# Redesigning a Minibinder Against Immunity Protein 50, Round by Round

The target is Immunity protein 50 from Flavobacteriales, shown here as a sequence that may be one domain of it.

Target sequence: MKMNLSELILERKISDIKIGDNLNHNIEIIKEEEGDIPCIAGFYIRDYFFEIIVAKGIVVGIQFDFQYETRELSFLKFGDVEIVLSENTSLKNFKNFLDKVDIEFETVESKLESTKVILKKSNSSFYFDDENFKLFKLRVF

Starting binder, a minibinder of 85 residues: MEELLEKLTGLSDEEREEVGDLFYNLVGRRLKSLRRKAKGKSAKDVRAIVKEIRRAARQAFKEVVKEFGLSEETVVLVLLDEFDF

Co-folded model of the target and the binder:
Amino acid sequence: MKMNLSELILERKISDIKIGDNLNHNIEIIKEEEGDIPCIAGFYIRDYFFEIIVAKGIVVGIQFDFQYETRELSFLKFGDVEIVLSENTSLKNFKNFLDKVDIEFETVESKLESTKVILKKSNSSFYFDDENFKLFKLRVF
Amino acid sequence: MEELLEKLTGLSDEEREEVGDLFYNLVGRRLKSLRRKAKGKSAKDVRAIVKEIRRAARQAFKEVVKEFGLSEETVVLVLLDEFDF
């Protein structure tokens, strides 16, 4: 029921999908309607919706949109310290969590008026709205 | 990721910036407006707005592909590095 996103951050994989691998045919992929951006495909893991970015048959990124997921059952855990990740997670609380677990990050403004917190070692980006400071997207390359 | 991105795109940091700048000039304000519209909406409404975001982005995306003569794959990779759609 709960979704642990730490595997995605630490190992750059979720379930059987790993960044850098060839796309596995065993994964049920849901294509959005005609007009979608190329190279991006959706899939479900235990009713959680993820998207993969595929280039030349290789998985080059995985992303998760917290505005689709309202259950507040997605989380990060490093050692014994946890944080729930949802559209209600604030930038301040997320940064405090990263400091508590001693994870290096940098903060940059994206071109679309969001604040991006980048975990350098895992090349993971957490996107926060720059008006209400709430989390809306995770993207790992 | 920068190593993978450079390998897959064949573009310098400056060249990727130029691609991003054109895309932003074409549609950036509209995408920001649509992203803000999604705030506080139900999952169903957010999905509809994301479809609208991607539809708007697709038109600008085609213009970027044409302007720079790059593959669709290359443009997507560059844009996803800088844009949160």
């Amino acid at each position: 029921m709960k979704m642990n996103l730490s595997e995605l951050i630490l190992e750059r994989k979720i379930s059987d999908i790993k960044i850098g691998d060839n796309l596995n045919h065993n994964i049920e992929i849901i294509k959005e309607e005609e007009g979608d951006i190329p190279c991006i495909a959706g899939f479900y893991i235990r009713d959680y919706f993820f998207e993969i970015i595929v280039a030349k048959g290789i998985v080059v990124g995985i992303q998760f949109d917290f505005q689709y997921e309202t259950r507040e059952l997605s989380f990060l855990k490093f050692g014994d310290v946890e944080i729930v990740l949802s559209e209600n997670t604030s930038l301040k609380n997320f940064k405090n969590f990263l400091d508590k677990v001693d994870i290096e990050f940098e903060t940059v403004e994206s071109k679309l008026e969001s604040t991006k917190v980048i975990l350098k070692k895992s090349n993971s980006s957490f996107y926060f709205d720059d008006e209400n400071f709430k989390l809306f997207k995770l993207r790992v390359f | 990721m920068e190593e993978l991105l450079e390998k897959l795109t064949g573009l310098s940091d400056e060249e990727r910036e130029e691609v991003g700048d054109l895309f932003y000039n074409l549609v950036g304000r509209r995408l920001k407006s649509l992203r803000r519209k999604a705030k506080g909406k139900s999952a169903k409404d957010v999905r509809a707005i994301v479809k609208e975001i991607r539809r708007a982005a697709r038109q600008a995306f085609k213009e970027v592909v044409k302007e720079f003569g790059l593959s669709e794959e290359t443009v997507v990779l560059v844009l996803l590095d800088e844009f949160d759609f």

All structures here are computed models, and each reported effect rests on a structure prediction model's score for the interface, not on a measurement.

## 1. Glutamate in place of Met1, phenylalanine in place of Leu4, glutamine in place of Glu82

In the starting design, Met1, in the loop at the binder's N-terminus, rested against the target's Asn123 and Phe141. Leu4, in helix 1, had no steady contact with the target. Glu82, at the end of helix 5, lay against the target's Lys111.

Together, the three changes left the predicted binding about where it was, so the starting design remained the running best. Glu1 made only glancing contact with Asn123 and Phe141, while Phe4 now reached Phe141 and Gln82 stayed against Lys111. One greasy contact with Phe141 may simply have replaced another.

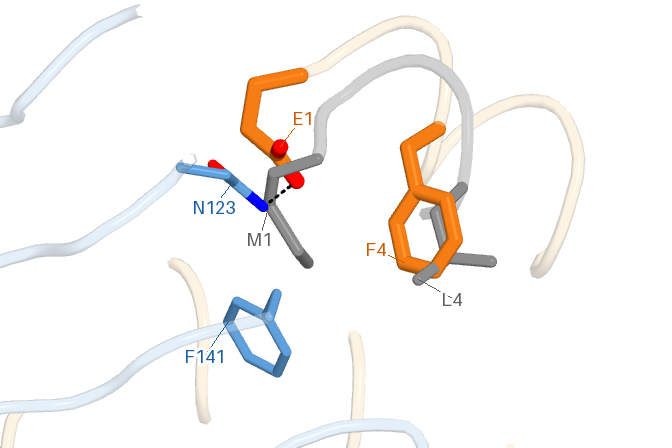
Close-up of glutamate in place of Met1 and phenylalanine in place of Leu4, with the old binder laid onto the new pose: old side chains gray, new ones orange, and the target's Asn123 and Phe141 blue. These views use one predicted model apiece and draw its polar contacts as dashes; a bond that most other predictions lack is treated as absent in the text.

## 2. Leucine in place of Met1, serine in place of Ala38, phenylalanine in place of Val50

Met1 still touched the target's Asn123 and Phe141. Ala38, in helix 3, only brushed the target's Gln67, and Val50, in helix 4, sat against the target's Tyr68.

The modelled interface neither improved nor deteriorated, and the running best was kept. Leu1 held on to Phe141, Ser38 formed a hydrogen bond with Gln67, and Phe50 touched Asp65 as well as Tyr68. However, the binder's Arg35 lost its own hydrogen bond to Gln67, which may have offset the gain from Ser38.

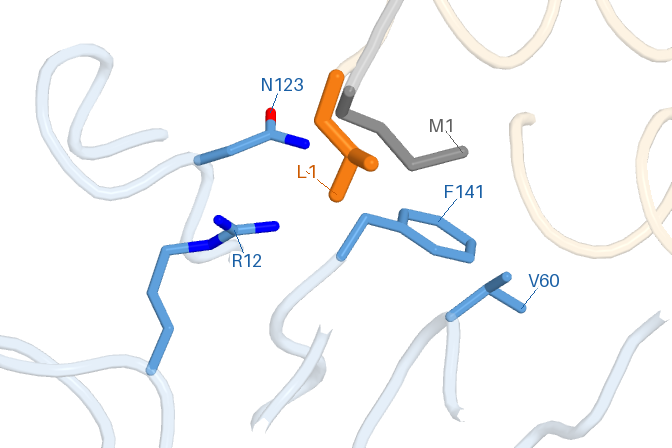
Close-up of leucine in place of Met1, with the target's Arg12, Val60, Asn123 and Phe141 drawn.

## 3. Phenylalanine in place of Asp81

Asp81, in helix 5, contributed a hydrogen bond from its backbone to the target's Lys116. Its side chain had no recorded contact of its own.

The predicted effect was neutral, and the change was not carried forward. Phe81 kept the backbone hydrogen bond and added a contact with the target's Phe141. That extra aromatic contact came as Met1 let go of the same residue, so the two probably cancelled out.

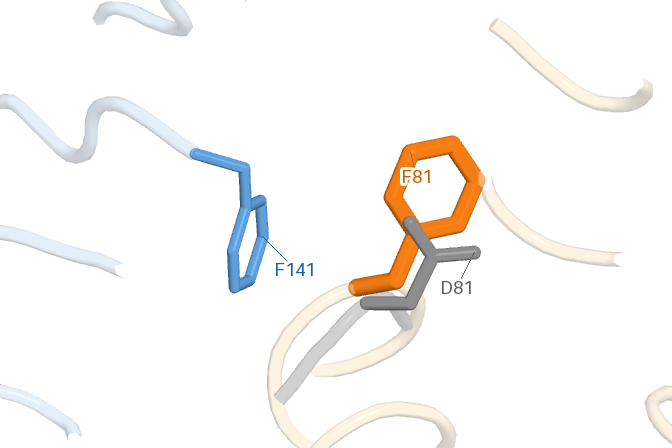
Close-up of phenylalanine in place of Asp81, with the target's Phe141 drawn.

## 4. Arginine in place of Glu72, glutamate in place of Phe85

Glu72, in helix 5, leaned on the target's Pro38. Phe85, the binder's last residue, lay against the target's Ile37 and made a backbone hydrogen bond to Arg139.

This pair was predicted to diminish binding by a large margin, and the running best stood. The model no longer placed the binder reliably, so there are no new contacts to interpret. A charged glutamate is a poor substitute for an aromatic ring beside Ile37, which may be part of the cause, but the pair was tried only together and the blame can't be divided.

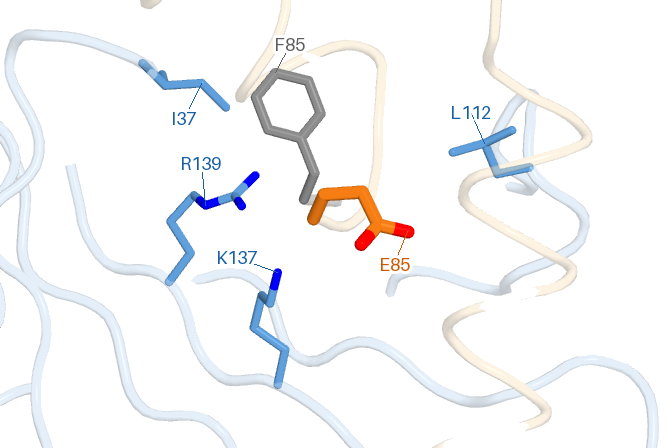
Close-up of glutamate in place of Phe85, with the target's Ile37, Leu112, Lys137 and Arg139 drawn.

## 5. Serine in place of Met1

This round changed position 1 alone. Met1 was still in contact with the target's Asn123 and Phe141.

Binding was computed to be essentially unchanged, and Met1 stayed in the running best. Ser1 kept only a faint contact with Asn123. Leu77, in helix 5, moved into contact with Phe141, which may have made up for the lost methionine.

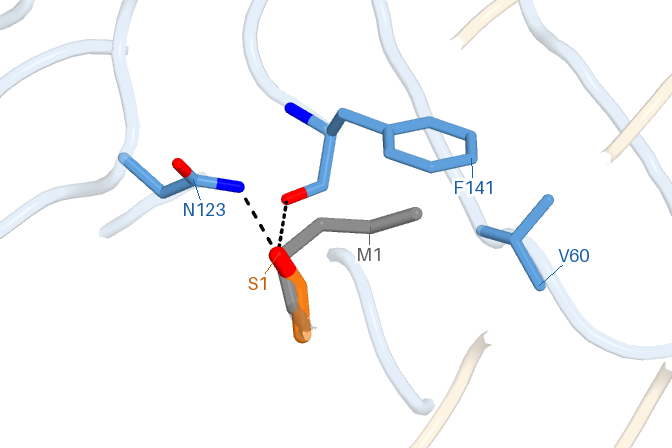
Close-up of serine in place of Met1, with the target's Val60, Asn123 and Phe141 drawn.

## 6. Glutamate in place of Phe83

Phe83, in the C-terminal loop, covered the target's Lys111 and Leu112, and its backbone was hydrogen-bonded to Arg139.

The change was predicted to make no real difference, and the running best was unaltered. Glu83 kept the contact with Leu112 and the backbone hydrogen bond, but not the contact with Lys111. Those surviving interactions may be why the loss of the ring was tolerated.

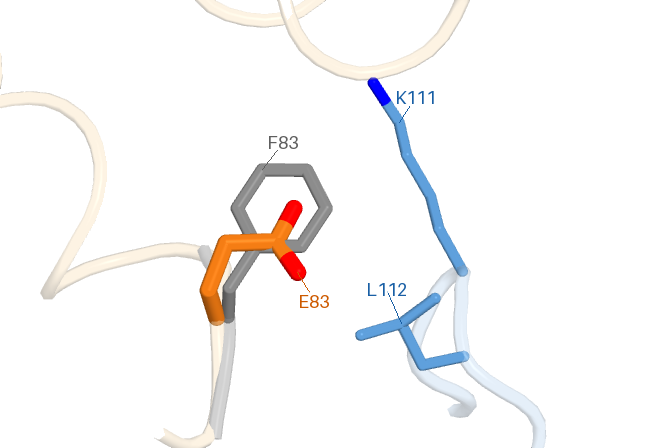
Close-up of glutamate in place of Phe83, with the target's Lys111 and Leu112 drawn.

## 7. Arginine in place of Val50

Val50, in helix 4, touched only the target's Tyr68.

The change was predicted to boost binding, and Arg50 became part of the running best. The new side chain formed salt bridges with the target's Glu32 and Glu51 while also lying against Phe49 and Tyr68. The likely reason is charge: this patch of the target is acidic, and a positive side chain can answer it in a way that neither valine nor the phenylalanine of round 2 could.

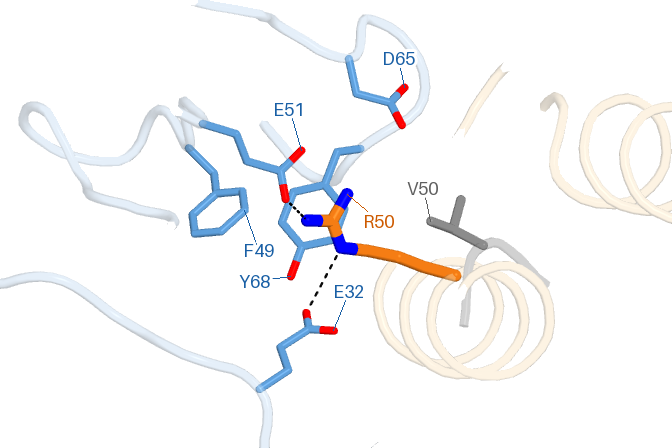
Close-up of arginine in place of Val50, with the target's Glu32, Phe49, Glu51, Asp65 and Tyr68 drawn.

## 8. Lysine in place of Phe83

In the new running best, Phe83 lay against the target's Leu112 and kept its backbone hydrogen bond to Arg139.

Lysine here was computed to be unfavorable, so Phe83 was retained. The backbone hydrogen bond survived, but the contact with Leu112 did not. Lysine also brings a positive charge to a spot near the target's Lys111, a plausible reason why it fared worse than the glutamate of round 6.

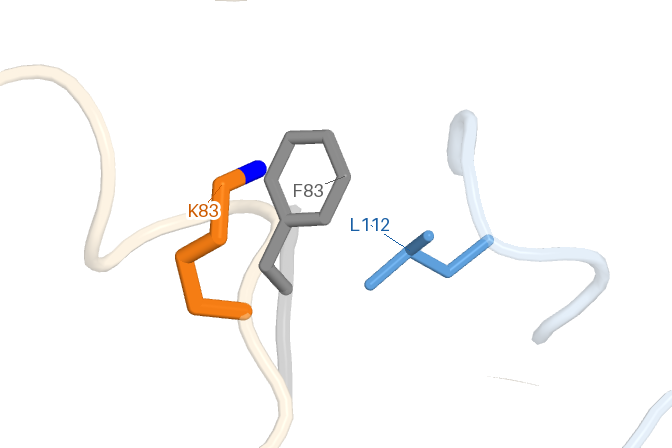
Close-up of lysine in place of Phe83, with the target's Leu112 drawn.

## 9. Threonine in place of Glu73

Glu73, in helix 5, touched the target's Cys39 and Ala55, and its side chain was hydrogen-bonded to the backbone of Lys56.

The predicted effect was neither positive nor negative, and Glu73 stayed. Thr73 kept only the contact with Ala55. The lost hydrogen bond apparently mattered little, perhaps because small shifts nearby compensated: Arg58, for one, gained a hydrogen bond to the backbone of the target's Asp36.

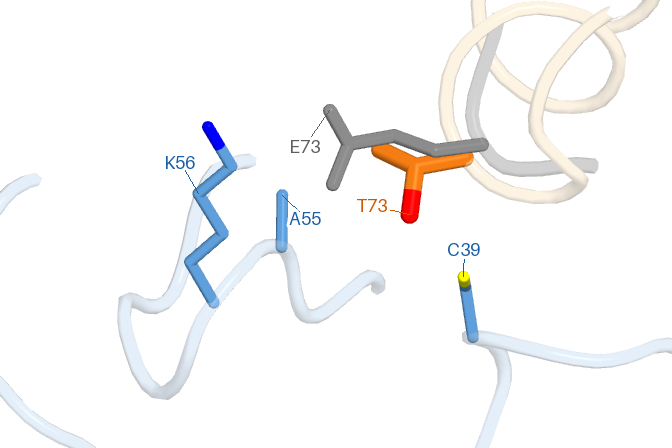
Close-up of threonine in place of Glu73, with the target's Cys39, Ala55 and Lys56 drawn.

## 10. Serine in place of Met1, aspartate in place of Glu17

Met1 now touched only the target's Phe141. Glu17, in helix 2, formed a salt bridge with the target's Lys111.

The pair was predicted to stabilize the complex, and both changes entered the running best. The contacts don't explain this. Ser1 only grazed Asn123, and Asp17, with its shorter side chain, had no steady contact with the target. Serine alone had been neutral in round 5, though in an earlier background, and aspartate was never tested by itself, so neither can be given the credit.

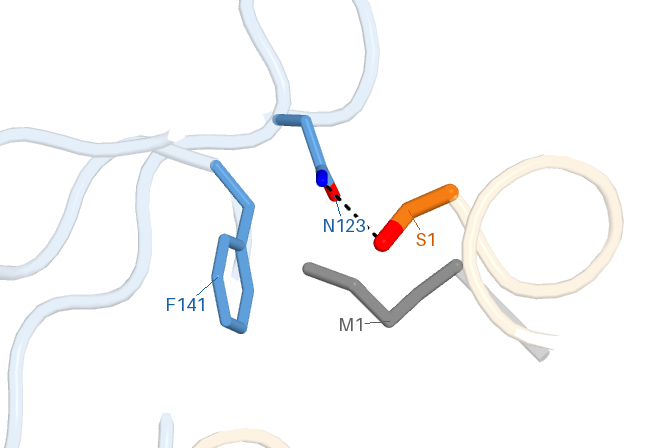
Close-up of serine in place of Met1, with the old binder laid onto the new pose and the target's Asn123 and Phe141 drawn.

## 11. Arginine in place of Lys32, histidine in place of Gly40, phenylalanine in place of Val76

Lys32, in helix 3, formed a salt bridge with the target's Glu113. Gly40, in the loop that follows, made a backbone hydrogen bond to Glu87. Val76, in helix 5, sat against Cys39 and Ile40.

The modelled interface deteriorated badly, and none of the three was kept. Phe76 did gain greasy contacts, reaching the target's Ile37 and Ile53 as well. Arg32, however, lost its hold on Glu113, and His40 lost the backbone hydrogen bond and only skimmed Glu131. Lost polar contacts may therefore have outweighed the larger hydrophobic one, though the changes were not separated.

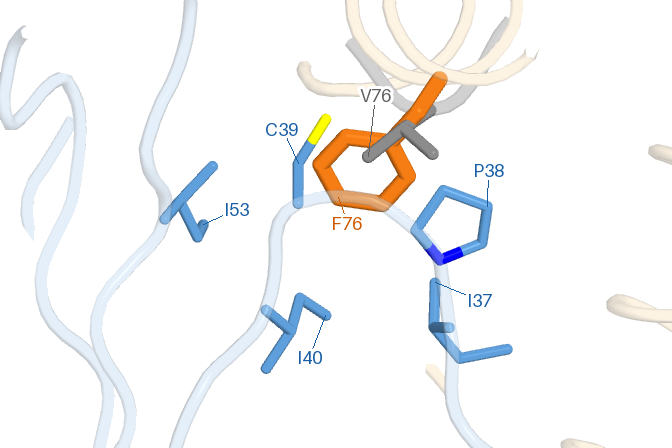
Close-up of phenylalanine in place of Val76, with the target's Ile37, Pro38, Cys39, Ile40 and Ile53 drawn.

## 12. Histidine in place of Leu80, asparagine in place of Asp81, histidine in place of Asp84

Leu80, in helix 5, nestled among the target's Ile40, Ile53, Arg139 and Phe141. Asp81 offered its backbone hydrogen bond to Lys116. Asp84, in the C-terminal loop, touched Leu112, Tyr127, Phe136 and Lys137 and was hydrogen-bonded to Ser114.

The trio was predicted to destabilize the complex, and the running best was retained. His80 gained a hydrogen bond to the target's Gln63 but lost Ile40 and Phe141. His84 kept only Tyr127 and Phe136, and the backbone of Asn81 paired with Tyr127 instead. A more polar side chain in leucine's greasy setting is one likely cost, but the round can't isolate it.

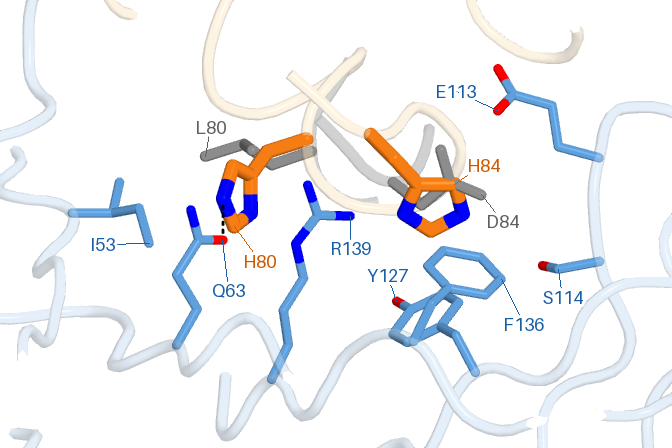
Close-up of histidine in place of Leu80 and of Asp84, with the target's Ile53, Gln63, Glu113, Ser114, Tyr127, Phe136 and Arg139 drawn.

## 13. Lysine in place of Tyr24, valine in place of Phe83, leucine in place of Phe85

Tyr24, in helix 2, and Phe83 both lay against the target's Lys111 and Leu112. Phe85 touched Ile37, with backbone hydrogen bonds to Gln63 and Arg139.

Together these were computed to be unfavorable, and all three were dropped. Lys24 and Val83 touched the same target residues as before, and Leu85 lost only the backbone hydrogen bond to Gln63. The contact pattern thus explains little. Placing Lys24 beside the target's Lys111, like charge against like, may have contributed.

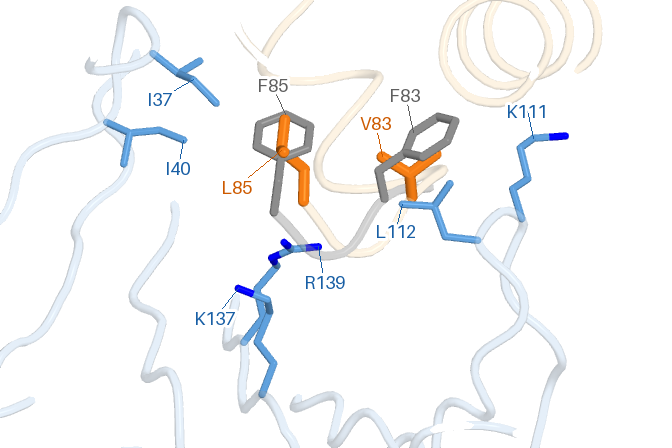
Close-up of leucine in place of Phe85 and valine in place of Phe83, with the target's Ile37, Ile40, Lys111, Leu112, Lys137 and Arg139 drawn.

## 14. Isoleucine in place of Leu5, lysine in place of Ala43, proline in place of Asp84

Leu5, in helix 1, and Ala43, in helix 4, had no steady contact with the target. Asp84 touched Leu112, Tyr127, Phe136 and Lys137 and was hydrogen-bonded to Ser114.

The predicted effect was positive, and all three changes were carried forward. Ile5 still made no steady contact. Lys43 formed a salt bridge with the target's Glu69, while Pro84 kept Leu112, Tyr127 and Phe136 but gave up Ser114 and Lys137. The new pairing of opposite charges at Glu69 is the most visible gain, though no single change was isolated.

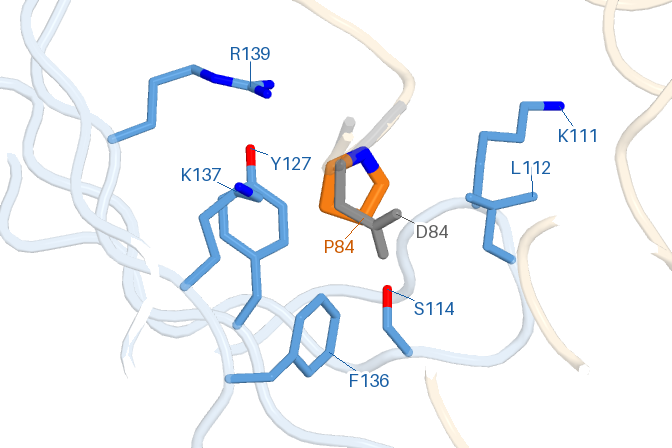
Close-up of proline in place of Asp84, with the target's Lys111, Leu112, Ser114, Tyr127, Phe136, Lys137 and Arg139 drawn.

## 15. Lysine in place of Arg35

Arg35, in helix 3, was heavily engaged. It formed a salt bridge with the target's Asp129, its side chain was hydrogen-bonded to the backbone of Leu112 and Glu113, its own backbone was hydrogen-bonded to Gln67, and it lay against Phe136.

This single change was predicted to diminish binding greatly, and Arg35 was kept. Lys35 retained the salt bridge, the contact with Phe136 and the hydrogen bond to the backbone of Glu113, but lost those to Leu112 and Gln67. Charge alone was evidently not enough in the model; arginine's greater capacity for hydrogen bonding probably matters here.

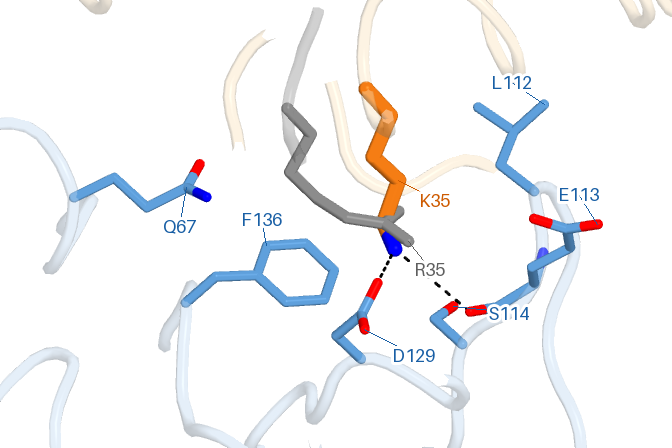
Close-up of lysine in place of Arg35, with the target's Gln67, Leu112, Glu113, Ser114, Asp129 and Phe136 drawn.

## 16. Isoleucine in place of Leu8

Leu8, in helix 1, only grazed the target's Val60.

Predicted binding held steady, and the running best was unchanged. Ile8 brushed Lys56 instead. Swapping one greasy side chain for another of equal size at the edge of the interface would be expected to matter little.

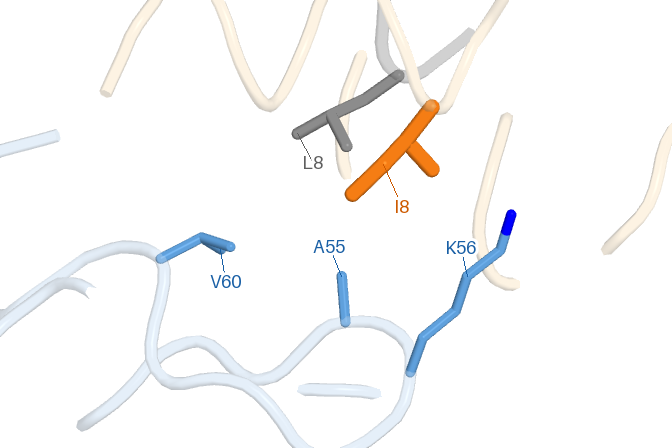
Close-up of isoleucine in place of Leu8, with the target's Ala55, Lys56 and Val60 drawn.

## The design at the end of the run

The overall best is the design from round 14, which carries Ser1, Ile5, Asp17, Lys43, Arg50 and Pro84. Its interface is predicted to be far better than that of the starting design.

Final binder: SEELIEKLTGLSDEERDEVGDLFYNLVGRRLKSLRRKAKGKSKKDVRAIRKEIRRAARQAFKEVVKEFGLSEETVVLVLLDEFPF

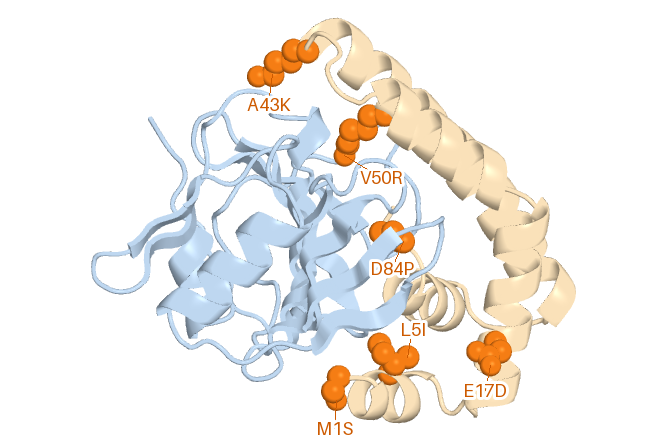
The whole final complex, with the target pale blue, the binder pale orange, and the side chains that differ from the start as orange spheres.

## What this target wants from a binder

The predictions favor basic side chains on helices 3 and 4, facing the target's acidic residues. Arg50 is the clearest case: tested alone, it was favorable where it met Glu32 and Glu51. Lys43, opposite Glu69, fits the same pattern but arrived with two other changes. Position 35 calls for arginine specifically, since lysine alone fell far short. Arg36 and Arg54 also form modelled salt bridges with acidic target residues, but were never varied.

The other half of the interface is greasy. Leu80, among Ile40, Ile53 and Phe141, and Phe85, against Ile37, are best left hydrophobic, though their replacements were tested only in groups. Position 83 tolerated glutamate but not lysine, so a positive charge near Lys111 is best avoided. Pro84 suits its place beside Leu112, Tyr127 and Phe136, with the caveat that it too came in a group.

Positions 1, 8, 73 and 81 each accepted a change made alone with no predicted cost, which leaves them free for other needs. Lys32, Gly40 and Val76 are safer kept, because changing them together was severely unfavorable, and which one matters most remains unknown.